# A minibinder against a Lactobacillus DUF3168 protein

A tryptophan sits on one of the β-strands of the target, a DUF3168 domain-containing protein from Lactobacillus. The binding site spans these strands and the acidic loops beside them. The structures and binding changes described here all come from computation, not from measurement.

Target sequence: MIDTVNPYEEIYNKIIEDCKKTGVATFDYLPDENQSYPFFMVGDQINTDEYTKDRVLGTSSISIHCWAEWNYRSDVTRLLELALKEIYQDSQTEHFKFNIVSSHTSILQDKEGDISLWHGLLSLEVNYF

Starting binder, 84 residues: SMAERIAEVRSRLRGDGRRVMTSESSTPSIRRQRALVVKMMRALGELRRVFERGDSPAERARMEALYDEIRALMAELEEAIRRQ

Each trial makes several substitutions in the incumbent, the best binder so far. Substitutions always refer to the binder, and target residues are marked as such.

## The two helices and the acidic loops

Trial 1 is L13E/R34F. L13, in helix 1, packs on target L30, while R34, in helix 2, forms a salt bridge with target D110 and a hydrogen bond with target H119. The variant is predicted to bind far worse. No reliable pose emerges; placing a charge against leucine and removing a salt bridge could each contribute.

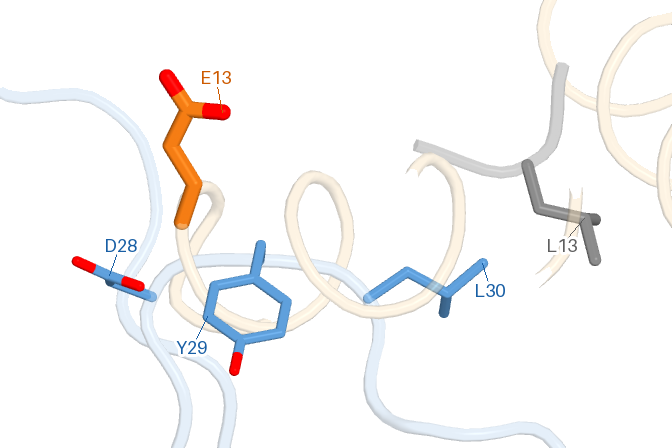
L13E on the incumbent's pose near target D28, Y29 and L30, with the old side chain gray, the new one orange and target residues blue. In every panel, a dashed line is a polar contact in that particular model; the discussion ignores those that don't recur across predictions.

Trial 2 combines L13A, at the contact with target L30, and G45R, where helix 2 grazes target E33 and N34. It is far inferior by the score. The binder sits differently: A13 only brushes target V101, and R45 forms salt bridges with target D110 and E112. These new bridges apparently cannot make up for the original arrangement.

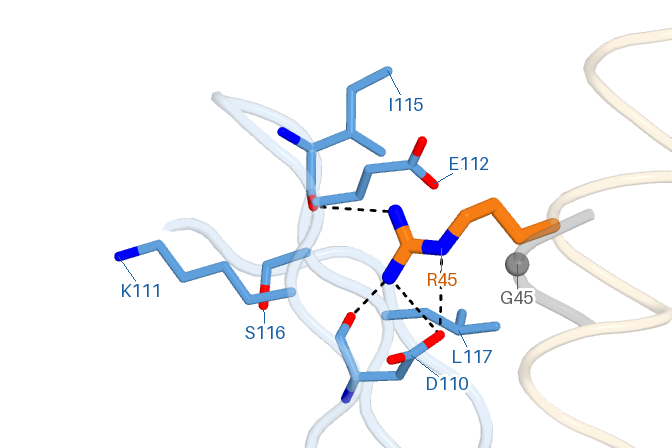
G45R near target D110, E112 and I115, with the old binder laid onto the new pose.

Trial 3 makes G17N/L44M/R48M/R49Y. G17 lies close to target L30. In helix 2, L44 packs on target E33, R48 pairs with target D32 and E33, and R49 hydrogen-bonds to target N34. The set is predicted to be strongly deleterious. Its placement is uncertain, but losing two arginines beside an acidic loop is a plausible cost.

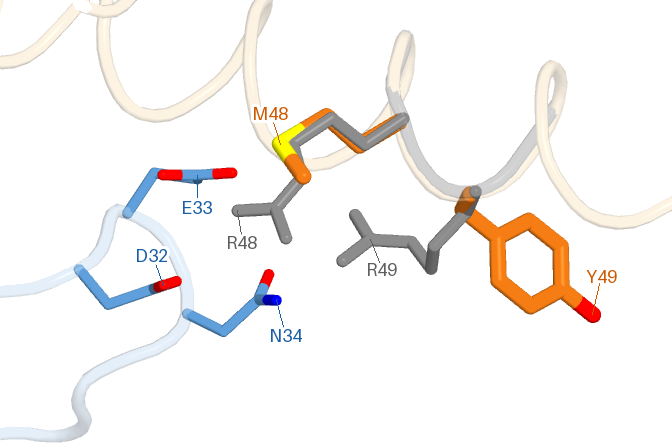
R48M/R49Y on the incumbent's pose near target D32, E33 and N34.

Trial 4, V38L/K39L/R42N, replaces three helix 2 residues that all rest on target I115. This is computed to be highly unfavorable, with no dependable pose. Two positive charges disappear near acidic residues, and leucine may fit differently from the β-branched valine.

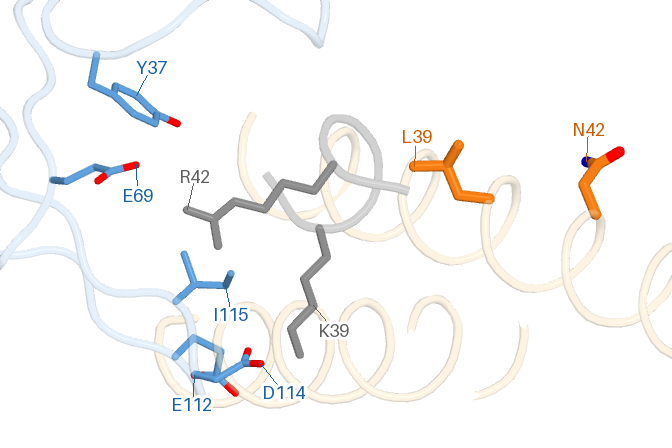
K39L/R42N on the incumbent's pose near target E112, D114 and I115.

In trial 5, S23R/M41S/L44F, the loop residue S23 skims target H65 and H119, binder M41 packs on target L30 and E33, and L44 also meets target E33. Predicted binding diminishes sharply. The complex cannot be modelled with confidence, though serine would presumably leave much of the methionine's space empty.

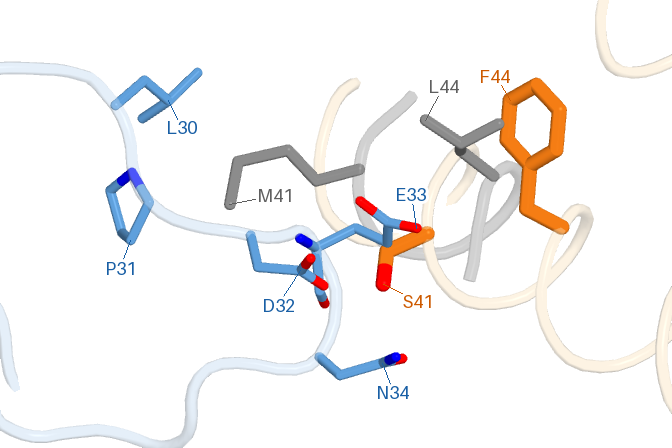
M41S/L44F on the incumbent's pose near target L30, D32 and E33.

Trial 6 introduces R10Q/S11E/R48E/R62E. Only R48 has steady contacts, chiefly its salt bridges to target D32 and E33. The result is much inferior by the score, and no clear pose is found. Every substitution makes the binder more negative, so repulsion is a likely cause, particularly at position 48.

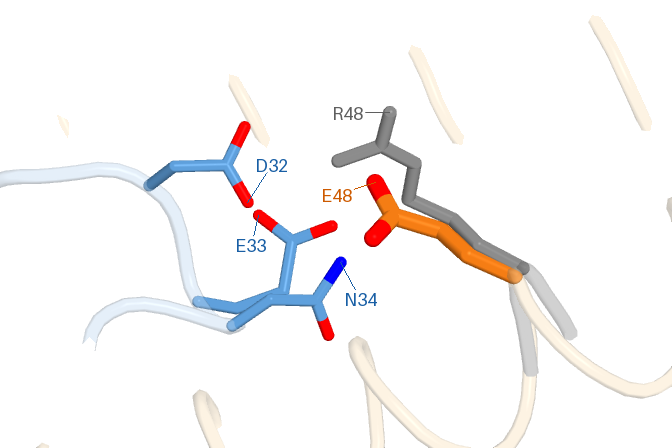
R48E on the incumbent's pose near target D32, E33 and N34.

## The strands and the edge around target I115

Trial 7 is S26T/R42K. S26, in the loop after helix 1, packs on target L108, and R42 on target I115. The pair is predicted to diminish binding greatly, leaving no trustworthy pose. Both substitutions are chemically conservative, and the contacts do not explain the result.

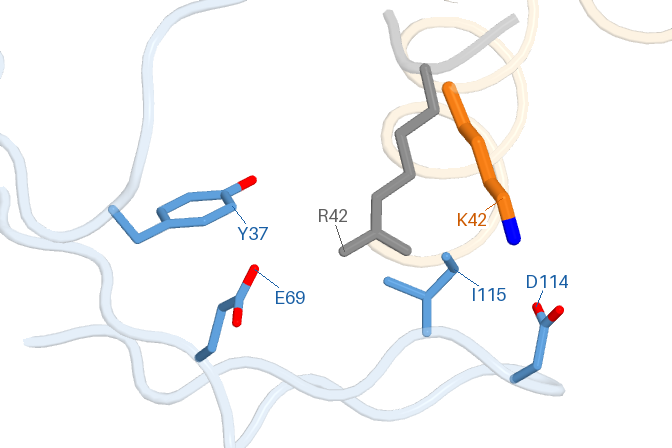
R42K on the incumbent's pose near target Y37, E69, D114 and I115.

Trial 8 brings E24I/K39P/R42H. The loop residue E24 hydrogen-bonds to target S63 and packs on target L121, while K39 and R42 lie against target I115. The variant is predicted to bind much worse and has no settled placement. Proline lacks the backbone NH that a helix needs, so it may distort helix 2, and isoleucine cannot make the glutamate's hydrogen bond.

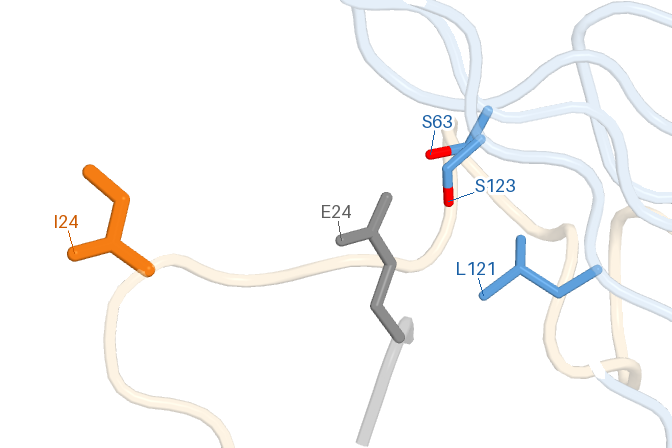
E24I on the incumbent's pose near target S63, L121 and S123.

Trial 9 makes V38I/K39R/D55S. V38 and K39 pack on target I115, and D55 is a loop residue with no steady target contact. The combination is predicted to be beneficial and becomes the incumbent. I38 now reaches target L117 as well as I115. R39 stays on target I115 and adds a salt bridge to target D114 and a hydrogen bond to the backbone of target E112, while S55 makes no lasting contact. An extra carbon and a guanidinium group plausibly suit this hydrophobic patch with its acidic rim, although no substitution is tested alone.

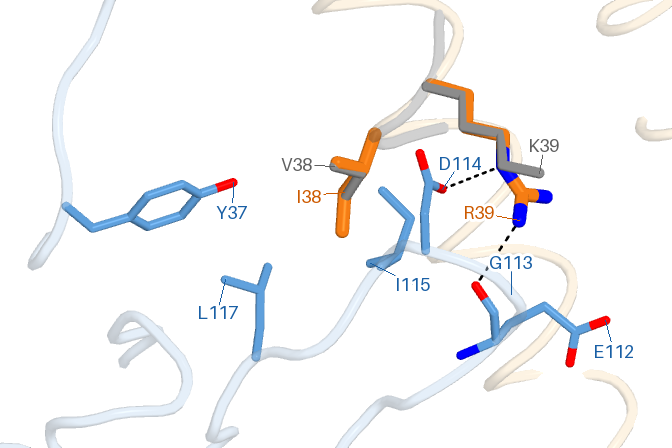
K39R/V38I near target E112, D114, I115 and L117.

## Helix 1 and the central surface

Trial 10, R10L/G15R, alters helix 1. In the current model, R10 forms a salt bridge with target E33, and G15 has no steady partner. The pair is predicted to boost binding and is carried forward. Neither new residue holds a target contact. Elsewhere, R18 gains a hydrogen bond to target Y12, R49 pairs with target E33 and binder M41 meets target D32, while some packing on target L30, I115 and L117 is lost. Replacing glycine may steady the helix, but the contacts offer no direct explanation.

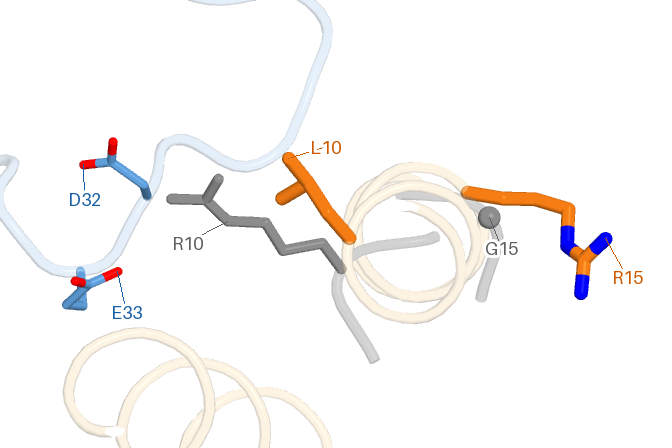
R10L/G15R with target D32 and E33.

Trial 11 is L13A/E24I/R34Q. L13 now only grazes target L30, E24 packs on target S63 and L121, and R34 lies on target W67 while pairing with target D110. It is computed to be very unfavorable. The binder shifts, taking I24 to target D44 and I46. Q34 keeps the tryptophan contact without the salt bridge, and R18 loses its hydrogen bonds to target Y12, D28 and V42. Disruption of these anchors probably outweighs the new contacts, which include a bridge from R14 to target E33.

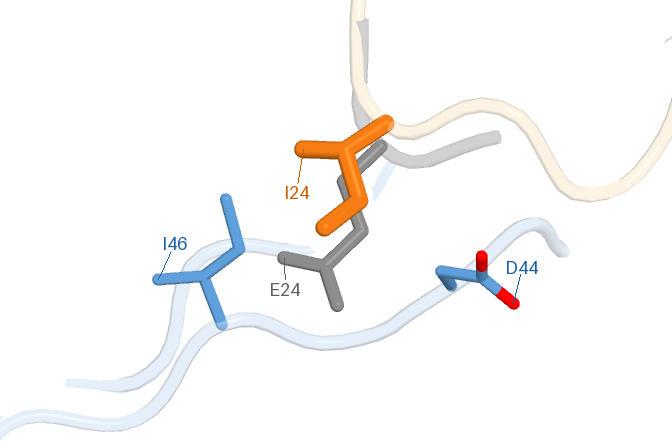
E24I near target D44 and I46, with the old binder laid onto the new pose.

Trial 12 combines L13E/R32M/A35G. L13 is in slight contact with target L30, R32 brushes target E112, and A35 packs on that same glutamate. By the score, the variant is far inferior. No convincing pose results; the added negative charge and a helix-loosening glycine are both suspects.

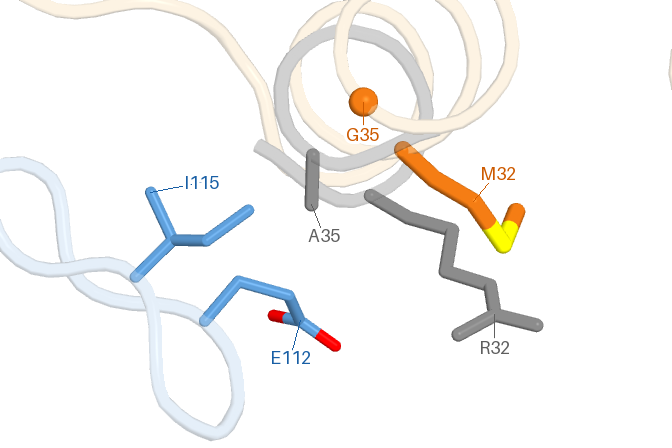
A35G/R32M on the incumbent's pose near target E112 and I115.

Trial 13 makes E24K/R34E/V37A/R42E. E24 sits on target S63 and L121, and R34 on target W67 and D110. V37 lightly touches target L30, as R42 does target E33 and I115. A large drop in binding is predicted, with the pose unresolved. Turning two arginines into glutamates near target carboxylates probably replaces attraction with repulsion.

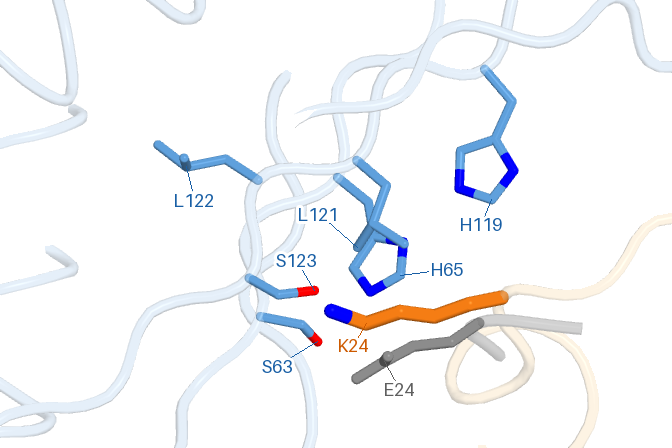
E24K on the incumbent's pose near target S63, H65, L121 and S123.

Trial 14, R31Y/R34Y/I38L/R39D, runs along helix 2. R31 and R34 meet target D110, R34 also touches target W67, and I38 and R39 rest on target I115, with R39 bridging to target D114. The substitutions are predicted to be severely deleterious. No firm pose remains, perhaps because three arginines are removed and an aspartate now faces another aspartate.

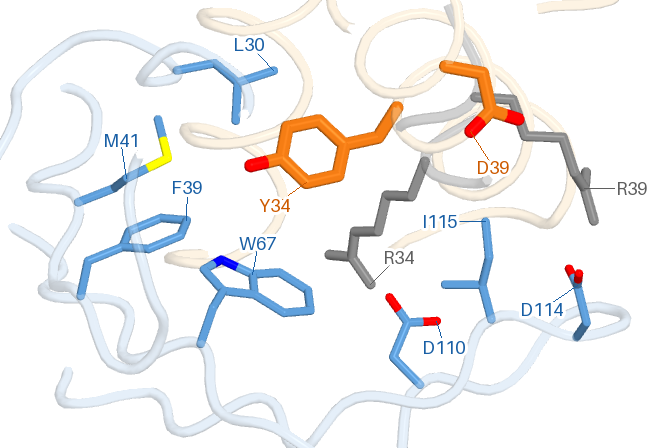
R34Y/R39D on the incumbent's pose near target W67, D110, D114 and I115.

## The binder loop and its neighbors

Trial 15 is L13K/S23N/E24L/R34Q. L13 skims target L30, and S23 skims target H65 and H119. E24 packs on target S63 and L121, and R34 engages target W67 and D110. This binder is predicted to bind far worse and cannot be placed reliably. Glutamine again gives up the charge at position 34, though the other three substitutions may matter too.

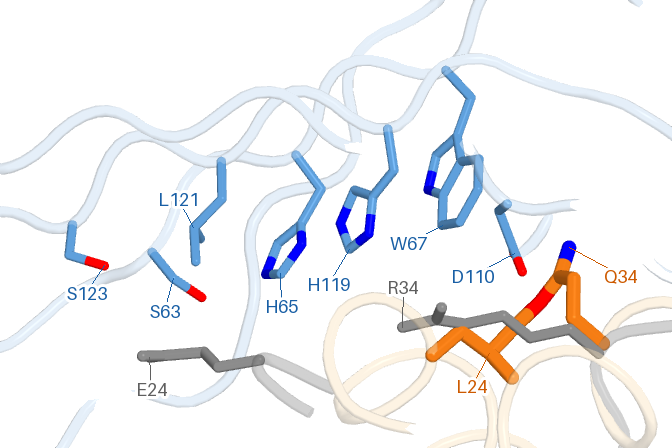
E24L/R34Q on the incumbent's pose near target S63, W67, D110 and L121.

Trial 16 brings M21S/E24I/R32G/R49L. M21, in helix 1, packs on target L30, M41 and W67, and its backbone hydrogen-bonds to that tryptophan. E24 lies on target S63 and L121, R32 grazes target E112, and R49 pairs with target E33. The outcome is computed to be strongly unfavorable, without a credible pose. Serine is probably too small to cover the hydrophobic cluster, and two positive charges also vanish.

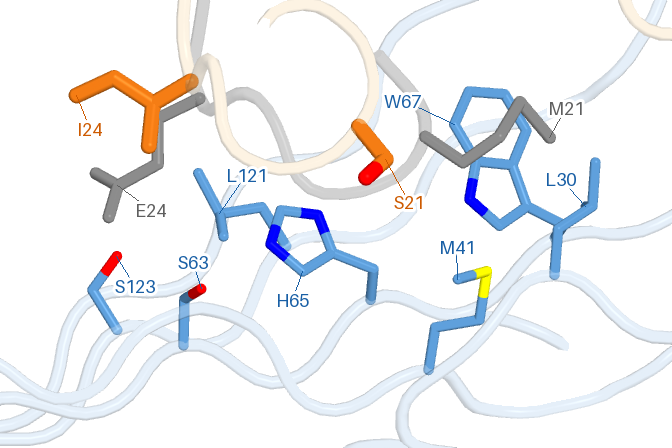
M21S/E24I on the incumbent's pose near target L30, M41, S63, W67 and L121.

Trial 17 pairs E24R, at the contact with target S63 and L121, and R39K, at the contact with target D114 and I115. It is predicted to be roughly neutral, so the incumbent stays. R24 hydrogen-bonds to target S61 and packs on target L121, while K39 keeps target I115 but loses the salt bridge. Position 24 evidently need not be acidic, although a gain at one position could hide a loss at the other.

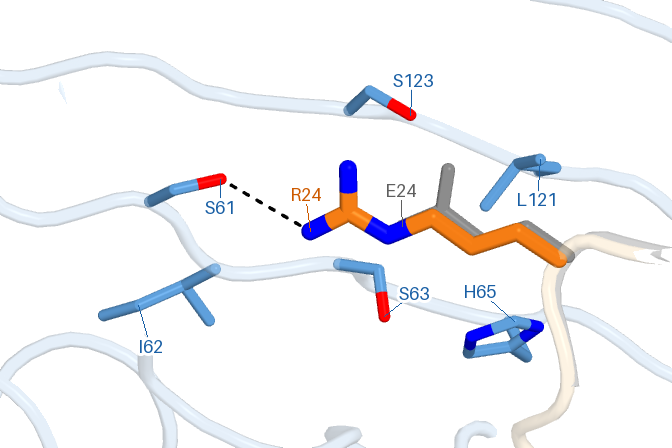
E24R near target S61, S63 and L121.

## Positions around the rim

Trial 18 makes L10R/S11E in helix 1, S29T in helix 2 and M63R in helix 3. None of the old residues has a steady target contact. The variant is superior by the score and becomes the incumbent. The restored R10 forms a salt bridge with target E33, while the other three still lack steady partners. L13 and V37 pack on target L30, and R34 hydrogen-bonds to target H119, but R49 loses its bridge and binder M41 leaves target D32. The returning arginine may help, which suggests that trial 10 owes more to G15R than to R10L, though neither trial isolates a cause.

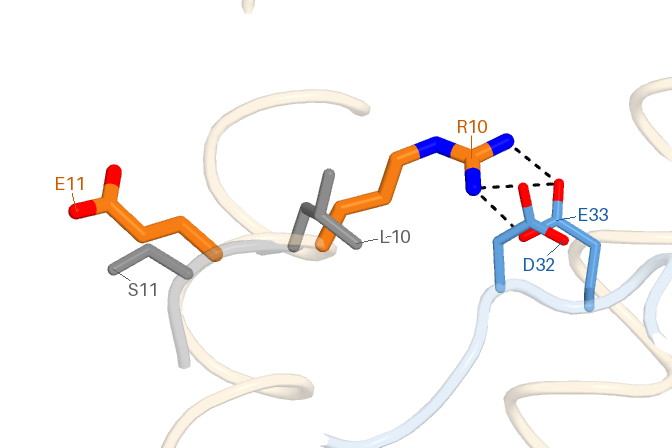
L10R/S11E with target D32 and E33.

## What the target wants

The design from trial 18 is the overall best. It carries S11E/G15R/S29T/V38I/K39R/D55S/M63R and is predicted to bind far better than the starting binder, with a confidently modelled interface.

Final sequence: SMAERIAEVRERLRRDGRRVMTSESSTPTIRRQRALVIRMMRALGELRRVFERGSSPAERARREALYDEIRALMAELEEAIRRQ

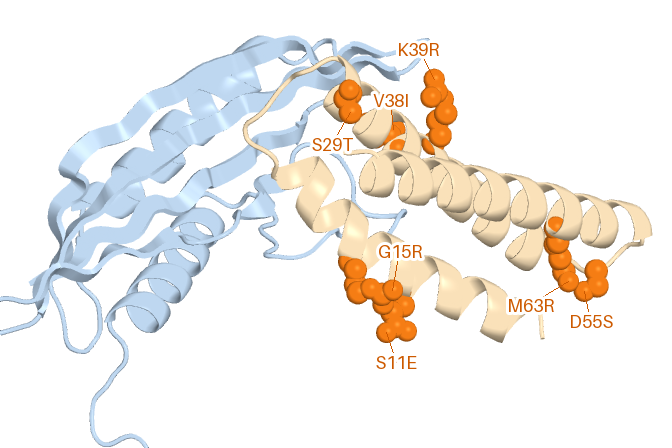
The final complex, with the target pale blue, the binder pale orange and side chains that differ from the start as orange spheres.

The predictions favor hydrophobic side chains over the target's nonpolar surface. Binder M21 covers target M41 and W67, binder L13, V37 and M41 gather on target L30, and I38 meets target I115 and L117. T22 packs on target M41, G43 and H65. Position 24 accepts a long polar side chain over target L121, either glutamate or, in one neutral pairing, arginine.

Around that surface, they favor arginines facing carboxylates: R10 and R48 at target E33, R34 at target D110, and R39 at target D114. R18, never substituted, pairs with target D44 and hydrogen-bonds to target Y12 and the nearby backbone.

They disfavor variants that put acids opposite these loops, shrink the methionines, or add glycine or proline to helix 2. Every variant altering L13 or R34, or placing isoleucine or leucine at position 24, also fares far worse. Since substitutions always come in groups, these are patterns to design from, and the contribution of each single residue remains uncertain.